# Redesigning a nanobody against a DUF4833 protein

The target is a DUF4833 domain-containing protein from Flavobacterium.

Target sequence: MKKIWFLLFVSLSMQAQKGYPTPTITDNHLFYIQHSKNHNTFVYEANFDDSKFDDAEPIKIHRVAYTKGGVKEELTKIQRKLAYGVDVRKLKENHYEFTLVSYPDKKLYLELGPKDKPQVKTVVNGKKMILARMYLSMEESKSIKPKVEYIDFYGIDPETKKEIKERFFMK

Starting nanobody, with residues numbered sequentially along the chain rather than by an antibody scheme: EVKLVESGGGLVQPGGSLRLSCAASGSFTYLLVMGWYRQTPGKQRDLVADIFIDGGTDYGDSVKGRFTISRDNTKNTVYLQMNSLKPEDTAVYYCYGLRLYDDDYWGQGTQVTVSS

Predicted complex (target, then binder):
Amino acid sequence: MKKIWFLLFVSLSMQAQKGYPTPTITDNHLFYIQHSKNHNTFVYEANFDDSKFDDAEPIKIHRVAYTKGGVKEELTKIQRKLAYGVDVRKLKENHYEFTLVSYPDKKLYLELGPKDKPQVKTVVNGKKMILARMYLSMEESKSIKPKVEYIDFYGIDPETKKEIKERFFMK
Amino acid sequence: EVKLVESGGGLVQPGGSLRLSCAASGSFTYLLVMGWYRQTPGKQRDLVADIFIDGGTDYGDSVKGRFTISRDNTKNTVYLQMNSLKPEDTAVYYCYGLRLYDDDYWGQGTQVTVSS
């Protein structure tokens, strides 16, 4: 029962949440974010060409707008600066540490994976993963920034190659 | 849950001035950003100006120095003072509002016409 239920959740890790647009997966695709406050999908892609990341902007971000039938749209400057954008620090050639601007304590690592394909690695609850998507459960609030109850991280275990899901509760 | 209501549009001669207002109502404490976009037929909406809850502002290149945005947080109202109006400023002006992580909020639009 527990193993069967876990496999069912893991087998859905690469699919968008029900009622959210599924992004088009490109060669530069990294991961996407969905959350409980709207039904949009926020897509993170490598700015990678000719075997090299753009050091000034190694990650590009756009939204897929649910209410417009899945149209690709640019983020507003404010959404990029305060919600969905990234703060990036280069570690070495083709290796970056970054955070989401809204969650600066969560370190993510942009690198080249197998066949020199861009990927993002992280550690959640002590488990390594190649990140595929995140779902944020946000509380209802009148405030400017609602509190996040938990984040579901979906990805691939880099050693076993199996799909995994880790729920992280915010405190 | 946020409703935006614009007012103050109309017809004005080149070189004239108009003041737009937009009041926000709904179940919220503050909007993080309020502002204005404009649209001419067959084109996308372009940023005119926006203003953060803390008073920070941003302007479209074509309106810098001529337009001034301000807000009254106690009334959840944003204002756009438009001076030295040109025929190129003729457009539908849309009020815009943002709570972080919500979808964008838009007013119904108000027509500004600068006659030549």

Every structure and every outcome below is computed, drawn from a model's own judgment of the interface; nothing here was measured in a lab.

## CDR2, near the target's I78

The first candidate, like each one after it, was built on the best design so far, here called the template. It carried one substitution, D to N at position 50 in CDR2. In the template, D50 made no steady contact with the target.

The D50N variant was predicted to bind the target about as well, so the template stayed as it was. N50 now packed against the target's I78. One contact at the margin of the interface, made by a side chain of nearly the same size, probably changed too little to matter.

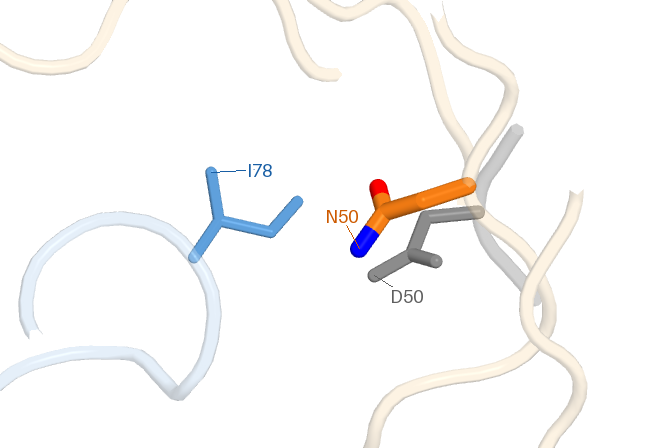
D50N in close-up, with the old side chain in gray, the new one in orange and the target's I78 in blue. Each close-up shows one of several predicted models, with close polar atoms joined by dashes; some don't hold up in repeat predictions, and the text doesn't count them.

## The tip of CDR3, from K37 to I144

The next candidate changed two CDR3 residues: L to K at position 100 and D to L at position 102. L100 had rested on the target's L82, A83 and K145, while D102 had formed a salt bridge with its K37.

Under this pair, predicted affinity for the target went up, and both changes were carried forward. The nanobody settled into a shifted pose. The side chain of K100 hydrogen-bonded to the backbone of S141 and S143 and lay against I144. L102 took over the contacts with L82 and A83, adding Q79. In exchange, binder residues L32 and I53 let go of I144. Lysine's long, polar-tipped side chain may suit exposed backbone better than leucine does, but the two substitutions can't be judged separately.

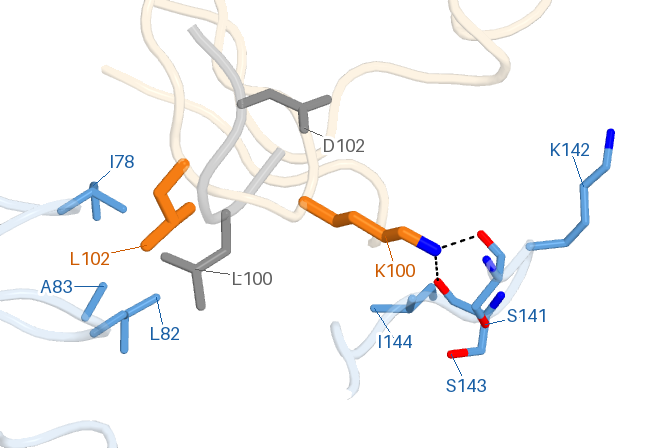
L100K and D102L, shown with target residues I78, L82, A83, S141, K142, S143 and I144.

Three substitutions came next: V to A at position 33 in CDR1, L to F at position 98, and L to D at position 102, which restored the starting residue there. V33 and L98 had both packed on the target's I78, and L102 had covered Q79, L82 and A83.

With these three, the association of the binder with the target seemed, by prediction, to improve, and all three joined the template. A33 kept its touch on I78, and F98 spread over I78, Q79 and L82. The side chain of D102 now hydrogen-bonded to H35, N38 and N40. An acidic residue plausibly fits that polar cluster better than leucine, though the gain belongs to the set as a whole.

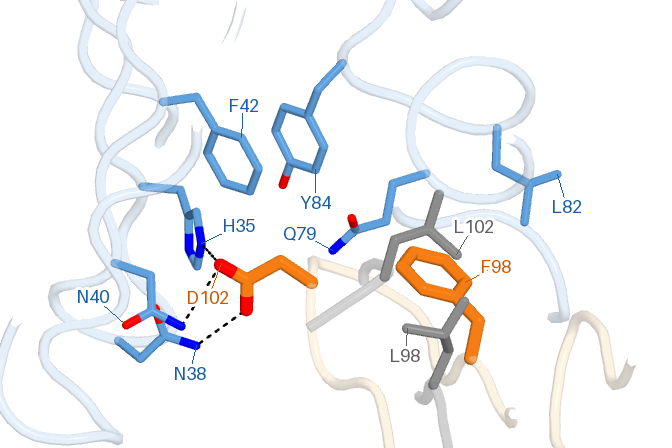
L102D and L98F beside target residues H35, N38, N40, F42, Q79, L82 and Y84.

Another triple followed: L to F at position 32 in CDR1, Y to H at position 101, and D to Y at position 104. L32 had packed on the target's I144. Y101 had packed on K37, M138 and P146, with its side chain hydrogen-bonded to the backbone of E139. D104 had paired with R63 in a salt bridge and hydrogen-bonded to Q79.

This variant was predicted to bind the target far worse, and the template was kept. The model could not place the complex reliably, so there are no new contacts to interpret. Swapping D104 for a neutral tyrosine would remove the partner of R63, which may have contributed, but three changes came at once.

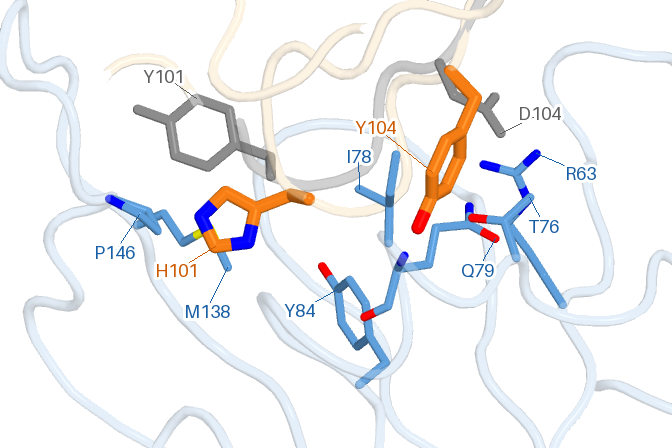
Y101H and D104Y laid onto the earlier design's pose, with target residues R63, T76, I78, Q79, Y84, M138 and P146.

Position 101 was then changed alone, from Y to F, a substitution that removes only the hydroxyl group. The contacts at stake were those just described for Y101.

Under Y101F, predicted affinity for the target went down, and the tyrosine stayed. The new ring packed on H35, Y84, S102, L136 and M138, a respectable greasy footprint. But the side-chain bond to E139 was gone, as were K100's bonds to S141 and S143 and a salt bridge between the binder's D58 and the target's K81. Phenylalanine has no polar group to offer, and the extra packing perhaps did not make up for that.

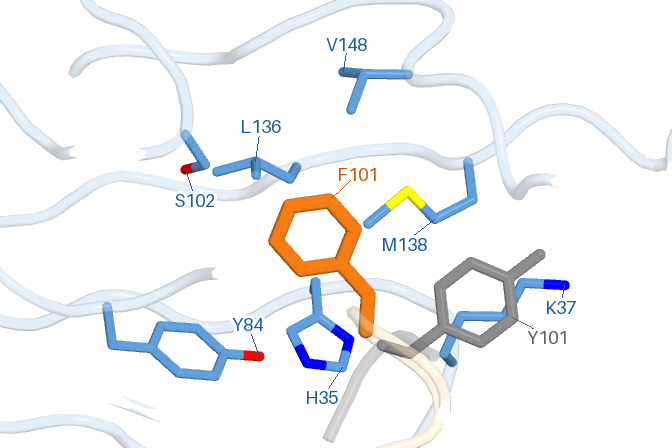
Y101F with target residues H35, K37, Y84, S102, L136, M138 and V148.

## CDR2 and CDR1, at I144 and I78

Back in CDR2, one candidate changed I to Y at position 53. I53 had packed on the target's I144.

With I53Y, the association with the target seemed to hold in the model's estimate, and the template did not change. Y53 kept I144 and added both packing and a hydrogen bond with K145. On paper that is a richer set of contacts, and the contacts alone do not explain why it brought no predicted gain.

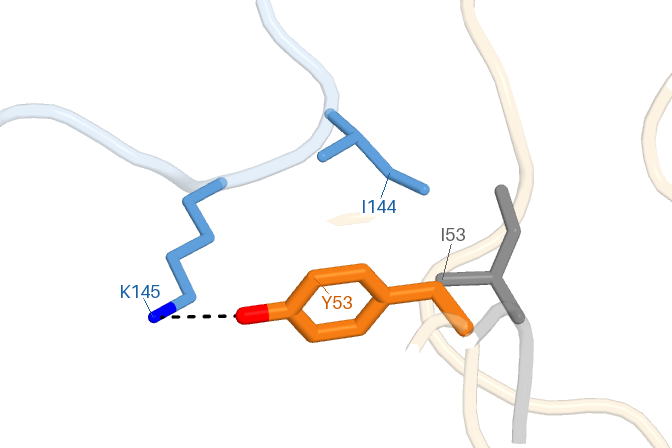
I53Y beside the target's I144 and K145.

The next candidate paired A to G at position 33 with K to R at position 100. A33 had packed on the target's I78. K100's side chain had hydrogen-bonded to the backbone of S141 and S143, and had packed on P146.

The double variant was predicted to bind the target worse, so neither change was kept. The pose shifted. G33 scarcely met I78, and R100 moved to the backbone of L82, packing on A83 and S102 and sitting close to K145. Two positive charges near each other may have cost something, though the glycine could equally share the blame.

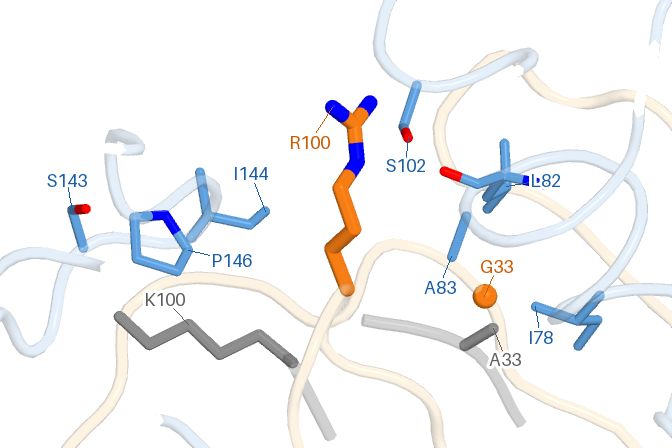
K100R and A33G with target residues I78, L82, A83, S102, S143, I144 and P146.

## The charged contacts at K81 and R63

Three substitutions were made together here: D to W at position 58 in CDR2, F to K at position 98, and D to T at position 102. D58 had formed a salt bridge with the target's K81, F98 had covered I78, Q79 and L82, and D102 had bonded to H35, N38 and N40.

Under this triple, predicted affinity fell sharply, and the template stood. No dependable pose emerged, so the new contacts are unknown. Putting a charged lysine where F98 had met the greasy I78 and L82 is one plausible cause among three.

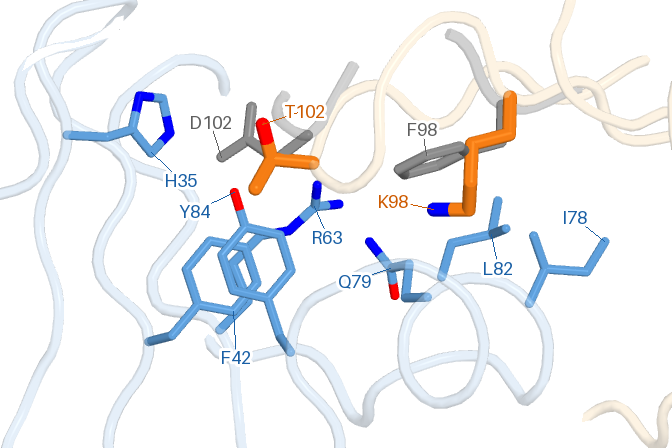
D102T and F98K laid onto the earlier design's pose, with target residues H35, F42, R63, I78, Q79, L82 and Y84.

A gentler-looking pair followed: D to N at position 58 and D to S at position 104. These aspartates had formed salt bridges with the target's K81 and R63 respectively, and D104 had also hydrogen-bonded to Q79.

With both changed, the association with the target seemed to deteriorate badly in the prediction, and both aspartates were retained. Again the model offered no pose it could stand behind. Each substitution removed a negative charge facing a positive one, a likely reason, although the two effects can't be separated.

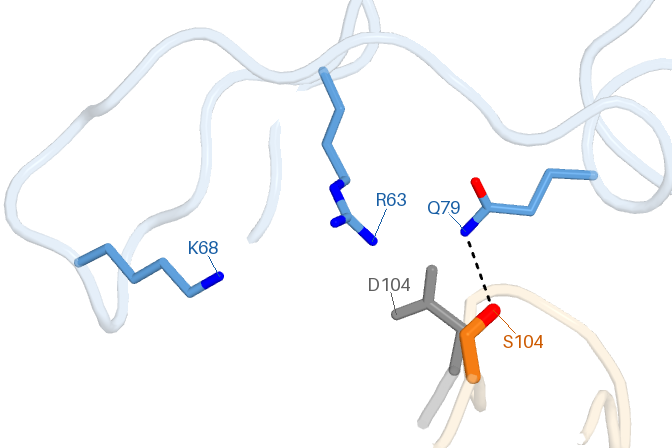
D104S with the target's R63, K68 and Q79.

Position 102 was next tested alone, D to N, against the same template contacts with H35, N38 and N40. D102 had also packed on F42 and Y84, and its backbone had hydrogen-bonded to R63.

The D102N variant was predicted to bind the target worse, and D102 remained. N102 held on to F42, Y84 and the backbone bond to R63, but its side chain now reached Q79 instead of the three polar residues. Trading three polar partners for one probably explains the drop.

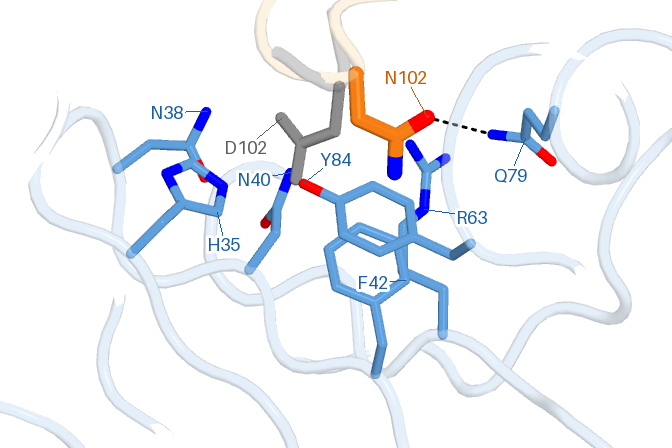
D102N with target residues H35, N38, N40, F42, R63, Q79 and Y84.

## CDR2 at K81, and CDR3 at M138

In CDR2, F became T at position 52. F52 had packed on the target's K81 and L82.

Under F52T, predicted affinity for the target rose, and the threonine entered the template. T52 itself only grazed I78 and K81. Nearby, however, the binder's D50 now formed a salt bridge with K81. The smaller side chain may have made room for that charge pairing.

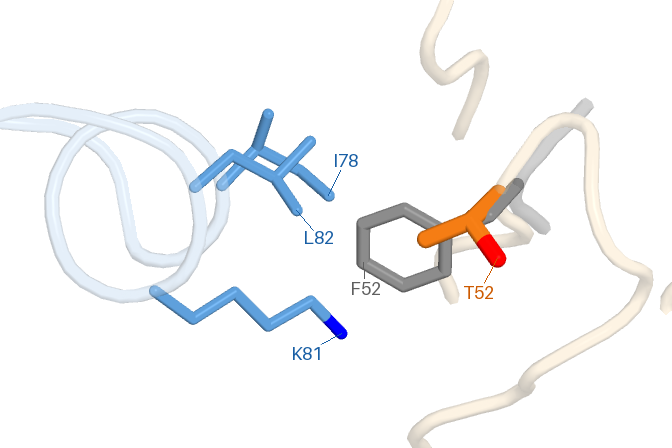
F52T beside the target's I78, K81 and L82.

Position 101 came up again, this time Y to N. In the updated template, Y101 packed on the target's K37, M138 and P146.

With Y101N, the association with the target seemed, by prediction, to weaken, and the change was dropped. N101 still met M138 and P146 but lost K37. A short side chain with no ring has less surface to offer, which is the likely reason.

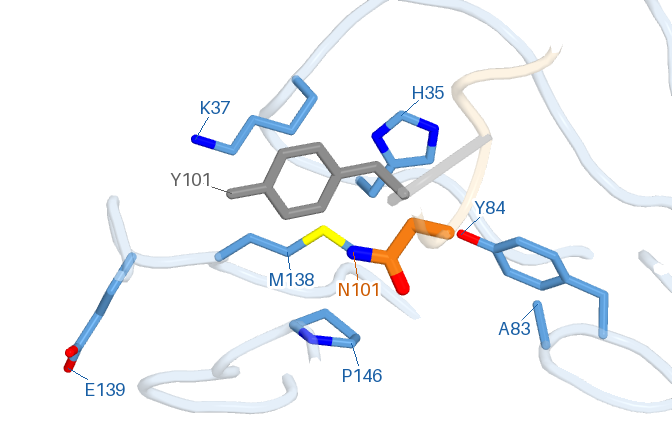
Y101N with target residues H35, K37, A83, Y84, M138, E139 and P146.

The same tyrosine was then replaced by arginine, Y to R at position 101, with the same three contacts at stake.

The Y101R variant was predicted to bind the target far worse, and Y101 stayed. Only the packing on M138 survived. A positive charge is probably unwelcome in a site that includes the target's K37.

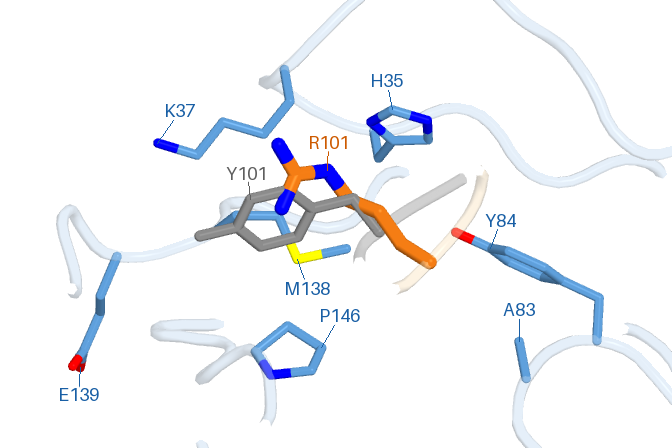
Y101R with target residues H35, K37, A83, Y84, M138, E139 and P146.

## CDR1, and the base of CDR3 at T76

One candidate combined L to A at position 32, A to G at position 33, and D to H at position 103. L32 had packed on the target's I144 and A33 on I78, while D103 had come only loosely near N38.

Under these three, predicted affinity went down, and none was kept. A32, G33 and H103 all made only glancing contact. Binder residues F98 and Y101 gained some packing, but D102 lost its bonds to H35 and N38. Trimming two packing side chains may have loosened the CDR1 side, though the histidine's part is unclear.

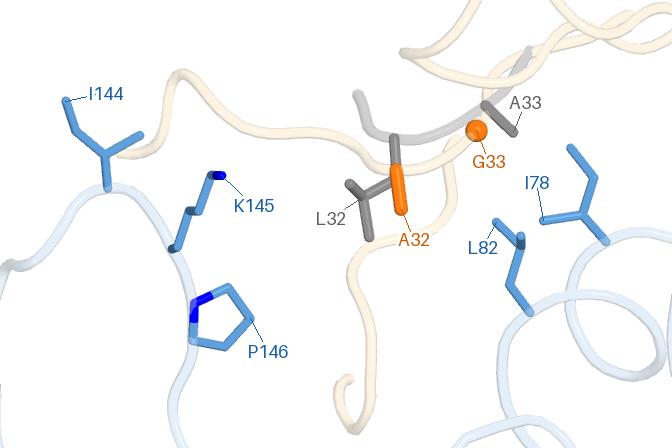
L32A and A33G with target residues I78, L82, I144, K145 and P146.

Another triple changed D to Y at position 50, Y to D at position 96, and F to L at position 98. D50 had packed on I78 and paired with K81. Y96 had hydrogen-bonded to the target's T76 and packed on T76 and I78. F98 had covered I78, Q79 and L82.

With all three, the association with the target seemed to deteriorate severely in the prediction, and the template was unchanged. The pose could not be trusted. Placing a charged aspartate beside I78 in place of an aromatic ring is a plausible culprit, but not an isolated one.

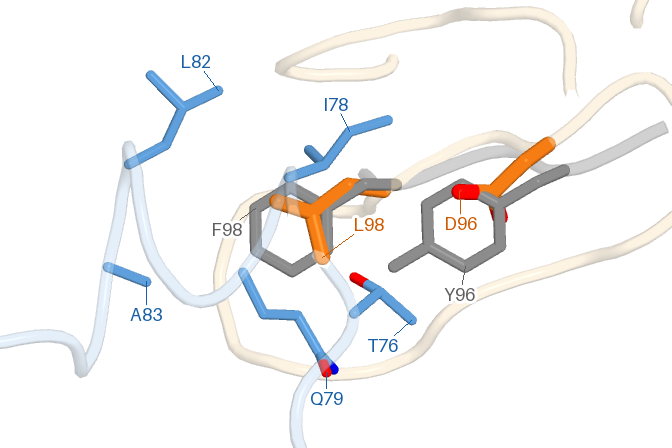
F98L and Y96D with target residues T76, I78, Q79, L82 and A83.

Position 96 was then changed by itself, Y to A, putting the contacts with T76 and I78 directly to the test.

The Y96A variant was predicted to bind the target worse, and Y96 was kept. A96 made no steady contact. The side chains of R99 and K100 picked up bonds to the target's S143 backbone and S102, but D50 lost its salt bridge with K81. Alanine has neither the ring nor the hydroxyl that served tyrosine here, the simplest explanation.

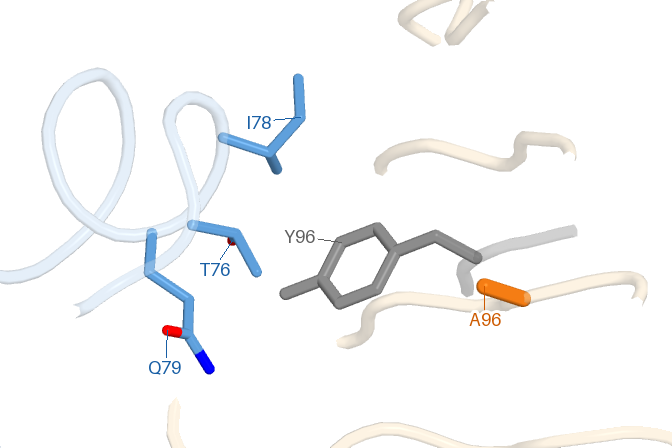
Y96A beside the target's T76, I78 and Q79.

The last candidate returned to position 101, with Y to W. Y101 still packed on K37, M138 and P146.

Under Y101W, predicted affinity for the target went up by a large margin, and the tryptophan was adopted. W101 packed on H35, K37, Y84, S102, L136, M138 and P146, and its backbone hydrogen-bonded to N38. K100 moved to the backbone of L82, while D50 lost its pairing with K81. Tryptophan's larger aromatic surface probably accounts for much of the gain.

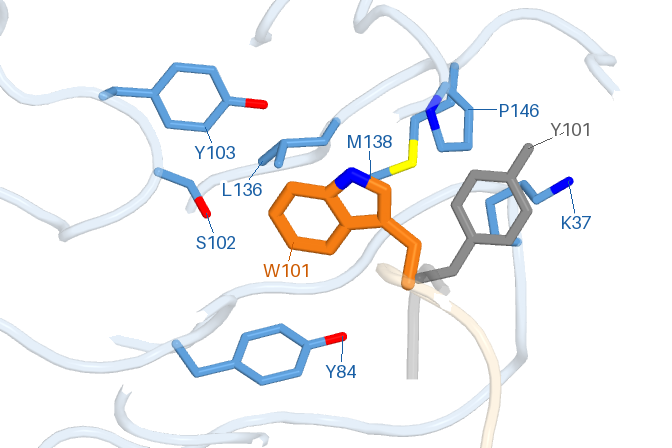
Y101W with target residues K37, Y84, S102, Y103, L136, M138 and P146.

That candidate was the best overall, with a large predicted improvement on the starting design. It differs from the start by V33A, F52T, L98F, L100K and Y101W.

Final nanobody: EVKLVESGGGLVQPGGSLRLSCAASGSFTYLLAMGWYRQTPGKQRDLVADITIDGGTDYGDSVKGRFTISRDNTKNTVYLQMNSLKPEDTAVYYCYGFRKWDDDYWGQGTQVTVSS

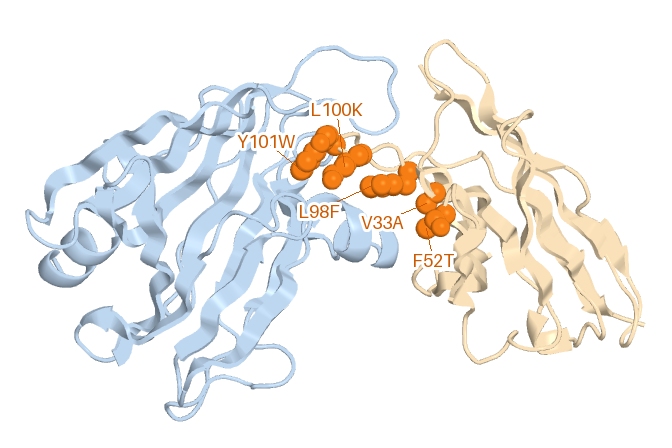
The whole final complex, with the target in pale blue, the binder in pale orange and the side chains that differ from the start as orange spheres.

## What this target wants from a binder

The predictions favor a CDR3 that does most of the work. Position 101 wants a broad aromatic side chain: tryptophan was best, tyrosine next, and phenylalanine and asparagine each fell short of tyrosine. Arginine did far worse, so a positive charge there is best avoided. Position 96 favors tyrosine against T76 and I78. Phenylalanine suits position 98, over I78, Q79 and L82, though it was only ever changed alongside other residues.

Acidic side chains matter around this core. Aspartate at 102 was favored over asparagine in a direct test, even though its contacts shifted as the design evolved. Aspartates at 58 and 104 face lysine and arginine on the target. Every candidate that replaced either one fared far worse, but always with other changes present. Lysine at 100 looks useful for reaching the target's backbone, with the same caution.

CDR1 and CDR2 call for restraint. Leucine at 32 and alanine at 33 look sensible, on evidence from combined changes only. Threonine at 52 was preferred to phenylalanine, while positions 50 and 53 each tolerated a single change with little effect. Extra contacts at that edge did not reliably help; a wide aromatic at 101 with acids placed opposite the target's basic residues is what the predictions reward most clearly.